Designing a minibinder for the molybdopterin synthase sulfur carrier subunit

The target is the molybdopterin synthase sulfur carrier subunit from Actinomycetota, a small protein that delivers sulfur during molybdenum cofactor synthesis. The site is an exposed face of its beta sheet, together with nearby loops and the start of the C-terminal tail.

Target sequence: MSEVRVRLFAAARETAGRAHDTVDPAQAATVEEACAVLRARYGPGFAAVLDASRVWVNGDEPEAGGATPLGPGDELAVLPPVSGGAGPSR

Starting design, a helical minibinder of 67 residues: DAIIELAKNFFTPDEVEDLKDRIFNFLRRNGISAKSKLGKRIFRRQFRRLLAGTVDDPELAEKILAQ

The predicted pose of the binder on its target:
């Protein structure tokens, strides 16, 4: 358990091309550093989605926002804005 | 359970399961049994906060939190 696990929802998954990823906490010690790694990894389309997204750490909002520390075994969730159109068929 | 069903209007079934896993992990990391009265209450609170924070309609977000 040396990595931060990343879960990409909705448009973040679509622009990255995957639902799951990891970042190395030695390279990204905070939420904002992890986001910078992800932007570099996936490019500007993803970066725009990420900028509009909420980011949760370990099932809760990050207490210090972007400065919230990350360590081995932590989980990061990228949660873009969603509308009812993404749900099950009516 | 009602809040989980509401989430299906916004997320795919796989995404809903992933959201639930996030909240279960939160409980586990805090030493809270998901089967306890407190655990069930916290689960619903966190799930409502997560969903309300992600919908793109502030009025709907407020309604979700009021449930």
């Amino acid at each position: 358990m040396s990595e931060v696990r990343v879960r990409l929802f909705a448009a973040a998954r679509e622009t990255a091309g995957r639902a799951h990823d990891t970042v190395d906490p030695a390279q990204a010690a905070t939420v904002e550093e992890a986001c910078a790694v992800l932007r570099a990894r996936y490019g500007p389309g993803f970066a725009a989605v990420l900028d509009a997204s909420r980011v949760w750490v370990n099932g809760d909002e990050p207490e210090a926002g972007g400065a919230t520390p990350l360590g081995p075994g932590d989980e990061l969730a990228v949660l873009p804005p969603v509308s009812g159109g993404a749900g099950p068929s009516r | 359970d009602a809040i989980i069903e509401l989430a299906k209007n916004f997320f795919t079934p796989d995404e809903v399961e992933d959201l639930k896993d996030r909240i279960f992990n939160f409980l586990r990391r805090n030493g809270i049994s998901a089967k306890s009265k407190l655990g069930k209450r916290i689960f619903r609170r966190q799930f409502r906060r997560l969903l309300a924070g992600t919908v793109d309609d502030p009025e709907l977000a407020e309604k979700i939190l009021a449930q």

All structures and changes in binding described here are predictions, not measurements. Each variant is made from the working design, the best one so far.

1. The binder bearing I23L is predicted to engage the target far more tightly than the starting design does. In binder helix 2, Ile23 only grazes target Trp56 and Gly59, whereas Leu23 rests against Gly59. Leucine branches farther from the backbone, which probably helps it reach this loop. Although binder Arg29 loses its salt bridge to target Asp74, this becomes the working design.

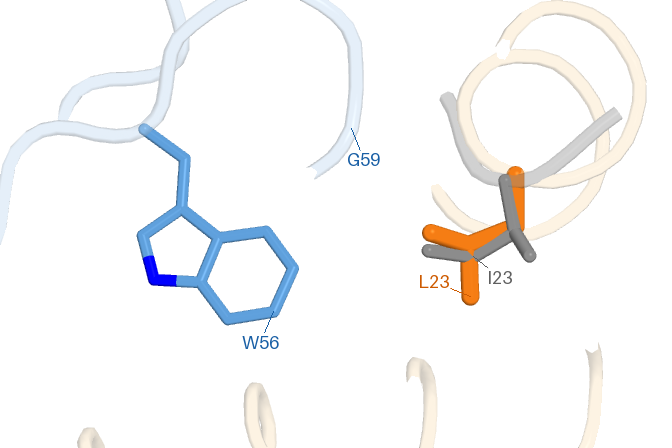
I23L beside target Trp56 and Gly59, with the old side chain in gray, the new one in orange and target residues in blue. Each close-up shows one of several predicted models, with close polar atoms joined by dashes; the description keeps to bonds found in a majority of the models.

2. Benchmarked against the working design, the Q46M variant ranks far lower for predicted binding. Gln46, in binder helix 3, hydrogen-bonds to the target's Asp60 and Gly59 backbone. Methionine lacks the amide for these bonds and finds no lasting contact. Binder Arg22, Leu23 and Arg29 also lose contacts, suggesting that the glutamine helps seat the neighboring helix.

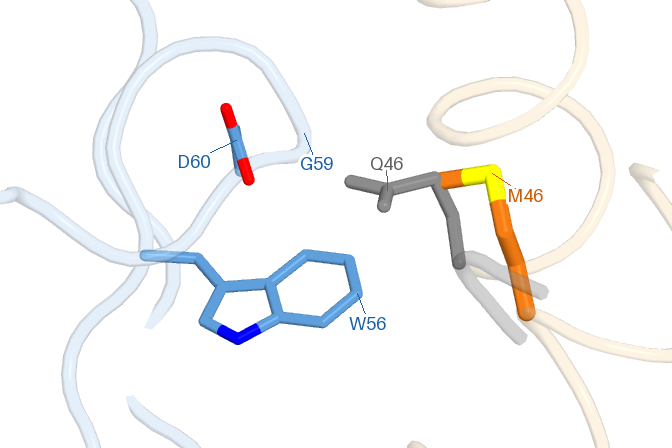
Q46M with target Trp56, Gly59 and Asp60.

3. In silico, D18W should greatly lower affinity for the target. Asp18, in binder helix 2, lies against target Phe9 and forms a salt bridge with Arg7. The variant cannot be placed reliably on the target, so lost charge pairing and excess bulk are only plausible causes.

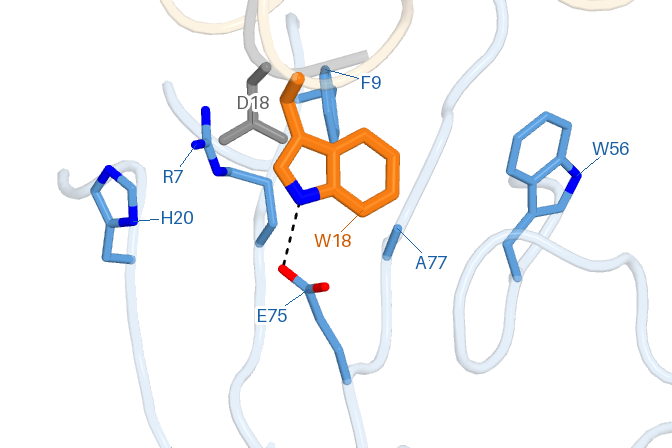
D18W with target Arg7, Phe9 and His20 among the surrounding residues.

4. The binder bearing F26M is expected to engage the target less tightly than the working design does. Phe26, in binder helix 2, covers target Gly59 and Asp60, while methionine shifts to Asn58 and Gly59. A flat, rigid ring may cover this loop better than a flexible chain.

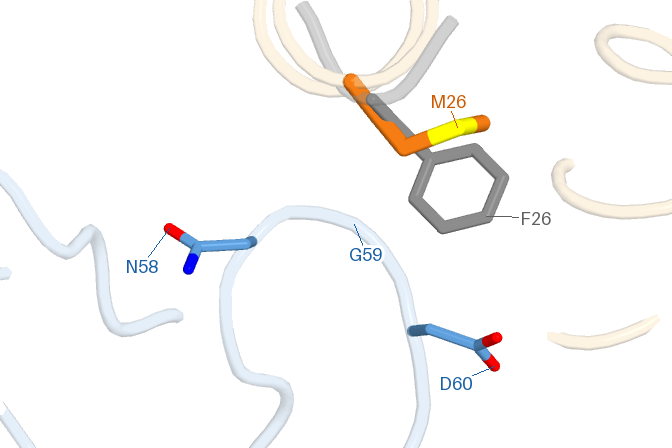
F26M with target Asn58, Gly59 and Asp60.

5. Against the working design, the N9T variant ranks about equally for predicted binding. Asn9, in binder helix 1, only brushes the target's tail from Ser83 to Gly85, and threonine only brushes Gly85. Neither appears to contribute much, and the asparagine stays.

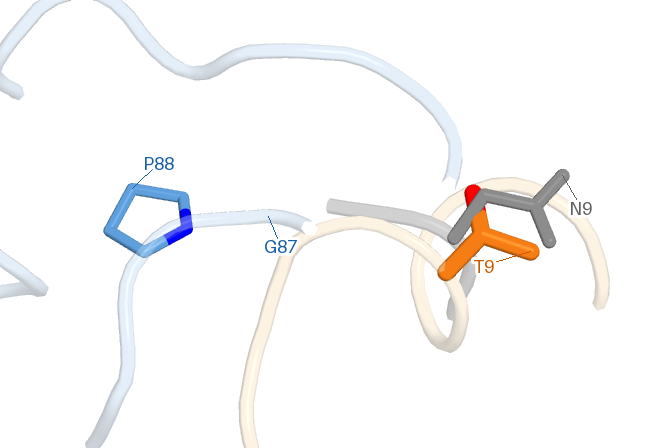
N9T with target Gly87 and Pro88.

6. In silico, R29K should sharply lower affinity. Arg29, in binder helix 2, lies against target Asn58, hydrogen-bonds to the Gly73 backbone and pairs with Glu75. Lysine keeps the charge but merely grazes Asn58, so the reach and branched hydrogen-bonding group of arginine seem to matter.

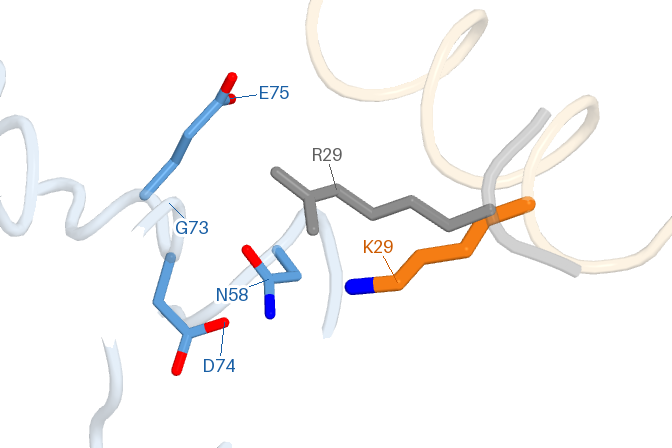
R29K with target Asn58, Gly73, Asp74 and Glu75.

7. The binder bearing G53Q is predicted to engage the target more tightly than the working design does. Gly53, in binder helix 3, offers only a backbone hydrogen bond to target Arg54. Glutamine packs against and hydrogen-bonds to target Arg54, Trp56 and Glu61, apparently filling unused space with an amide suited to these neighbors. Binder Arg29 also regains its salt bridge to target Asp74. G53Q joins the working design.

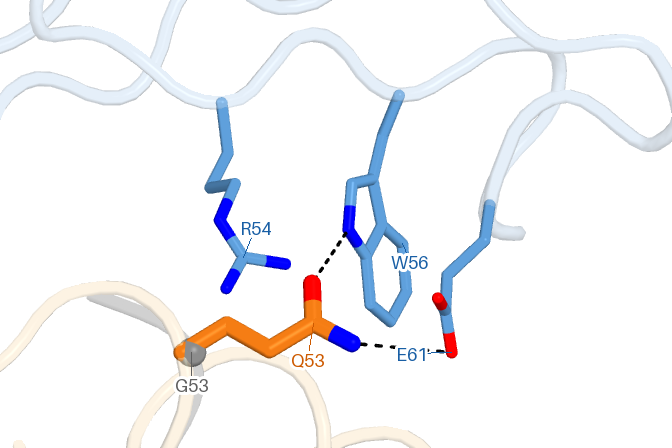
G53Q with target Arg54, Trp56 and Glu61.

8. Benchmarked against the working design, the Q46W variant ranks far lower for computed binding. No trustworthy model of the complex emerges. A bulky indole probably cannot reproduce the hydrogen bonds from binder Gln46 to target Gly59 and Asp60, in line with the methionine result.

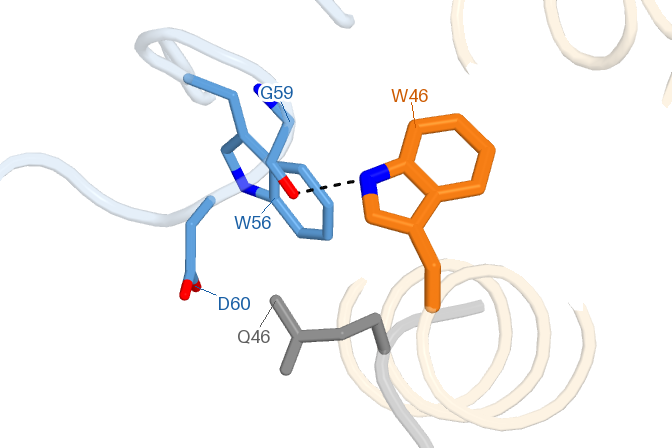
Q46W with target Trp56, Gly59 and Asp60.

9. In silico, T54L should greatly lower affinity. Thr54, at the end of binder helix 3, touches target Leu79 and shares a backbone hydrogen bond with Val82. Leucine keeps both and reaches target Arg54, but binder Gln53 loses its hydrogen bond to that arginine, and binder Arg22 and Arg49 also lose contacts. The larger side chain may disturb the surrounding fit.

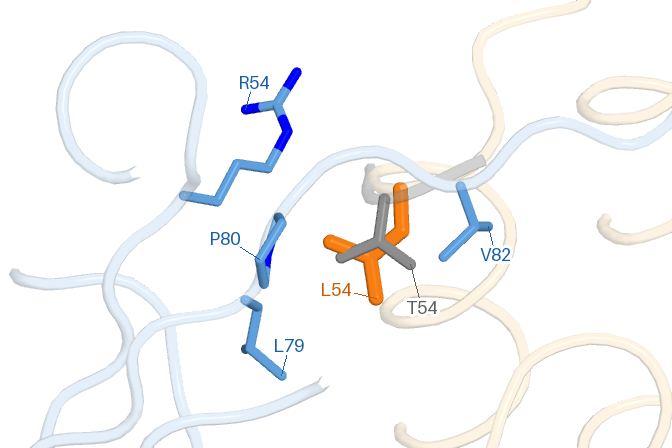
T54L with target Arg54, Leu79, Pro80 and Val82.

10. The binder bearing L50F is predicted to engage the target far less tightly than the working design does. Leu50, in binder helix 3, sits against target Trp56 and Leu79. Phenylalanine additionally reaches target Phe9, but binder Asp18 and Leu19 lose their packing there. The added ring seems to displace existing contacts.

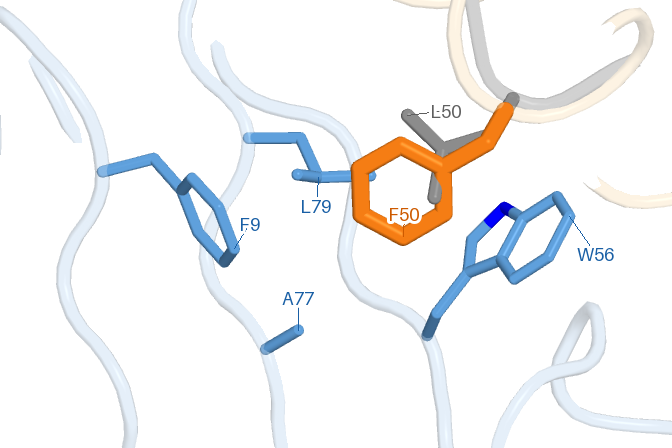
L50F with target Phe9, Trp56, Ala77 and Leu79.

11. Compared with the working design, the D14R variant ranks far lower for predicted binding. Asp14, in binder helix 2, only skims target Arg7, and the variant's placement is uncertain, so direct contacts do not explain the result. A positive charge near target Arg7 and Arg13 may be repelled.

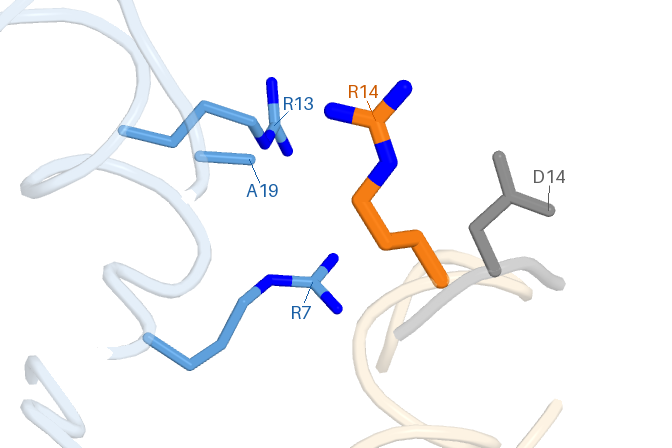
D14R overlaid on the earlier design's pose, with target Arg7, Arg13 and Ala19.

12. In silico, L19K should sharply lower affinity. Leu19, in binder helix 2, rests on target Phe9, and the variant yields no dependable bound structure. A flexible, charged side chain is probably a poor replacement for leucine's compact hydrophobic contact.

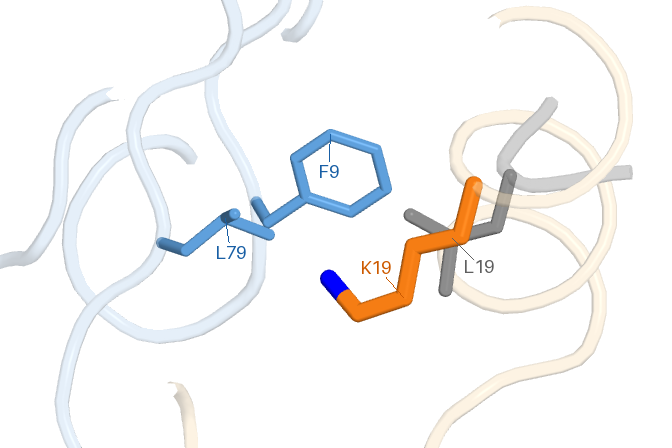
L19K overlaid on the earlier design's pose, with target Phe9 and Leu79.

13. The binder bearing L19M is expected to engage the target far less tightly than the working design does. Methionine still meets target Phe9, though binder Asp56 loses packing against target Val82. This small change hardly explains so large a drop. Together with L19K, it suggests that leucine's shape matters as well as its hydrophobicity.

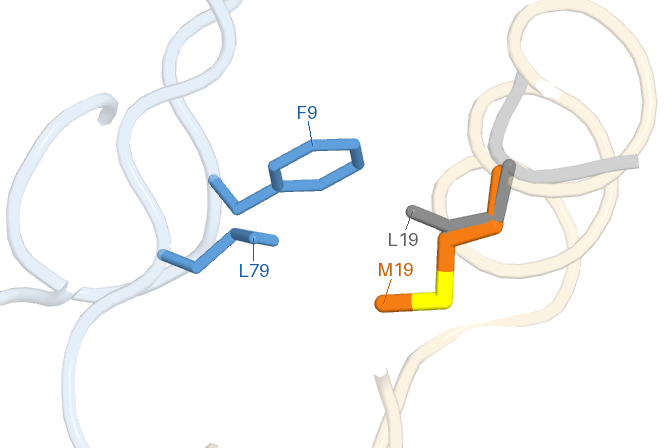
L19M with target Phe9 and Leu79.

14. Benchmarked against the working design, the R22M variant ranks higher for predicted binding. Arg22, in binder helix 2, touches target Ala77 and hydrogen-bonds to the Leu76 backbone. Methionine gives up that bond and packs against target Arg7, Gly59 and Ala77. Binder Asp18 gains a salt bridge to target Arg13 and a hydrogen bond to His20, while a few other contacts lapse. A neutral chain probably suits this patch beside the positive Arg7 better. R22M joins the working design.

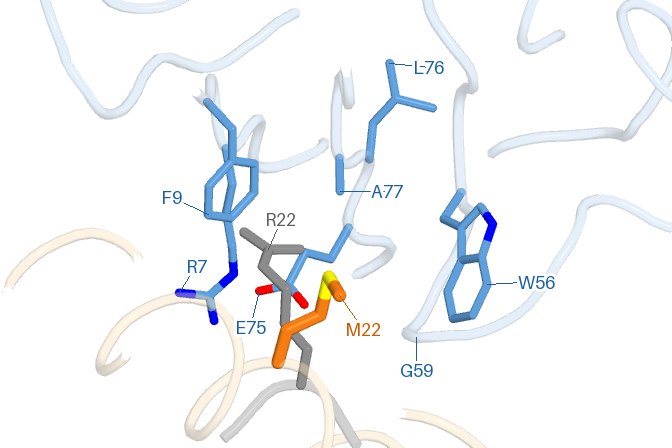
R22M with target Arg7, Gly59, Leu76 and Ala77 among the surrounding residues.

15. In silico, T54V should leave affinity about the same. At binder position 54, valine preserves the contact with target Leu79 and the backbone bond to Val82, and adds packing on Val82. Given the leucine result, a small beta-branched shape seems more important than the hydroxyl. The threonine stays.

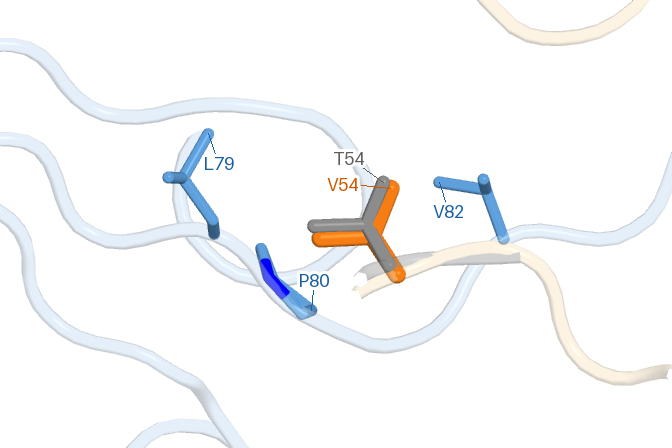
T54V with target Leu79, Pro80 and Val82.

16. The binder bearing K37A is predicted to engage the target about as tightly as the working design does. Neither lysine nor alanine at this spot in binder helix 3 makes lasting contact with the target, which likely explains the tolerance. The substitution is not carried forward.

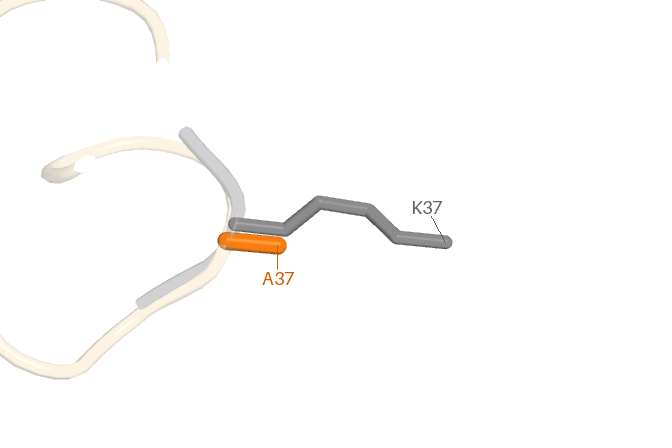
K37A, with no target residue close enough to be drawn.

The best design is I23L/G53Q/R22M, which ranks far above the starting design for predicted binding and gives a confidently modelled interface.

Final sequence: DAIIELAKNFFTPDEVEDLKDMLFNFLRRNGISAKSKLGKRIFRRQFRRLLAQTVDDPELAEKILAQ

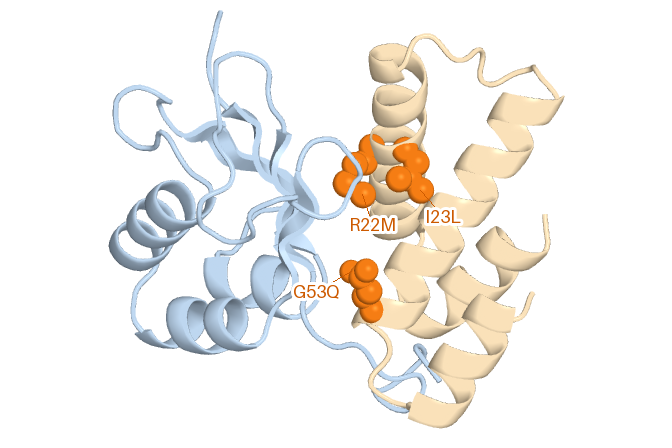
The final complex, with the target in pale blue, the binder in pale orange and the I23L/G53Q/R22M side chains as orange spheres.

For this target, the predictions favor a closely fitted hydrophobic center on binder helices 2 and 3. Leu19 meets target Phe9, Met22 covers target Ala77, Leu23 and the Phe26 ring lie over target Gly59, and Leu50 rests on target Trp56 and Leu79. Binder position 54 suits a small beta-branched residue, threonine or valine, whose backbone bonds to target Val82.

Around that center, they favor specific polar side chains on the binder: glutamine at 46 for target Gly59 and Asp60, glutamine at 53 for target Arg54, Trp56 and Glu61, arginine at 29 for target Asn58 and Gly73, and aspartates at 14 and 18 near target Arg7. They argue against extra bulk at binder positions 18, 50 and 54, positive charge at 14, 19 and 22, and hydrophobic replacements at 46. Even conservative substitutions such as L19M and R29K carry a large predicted cost.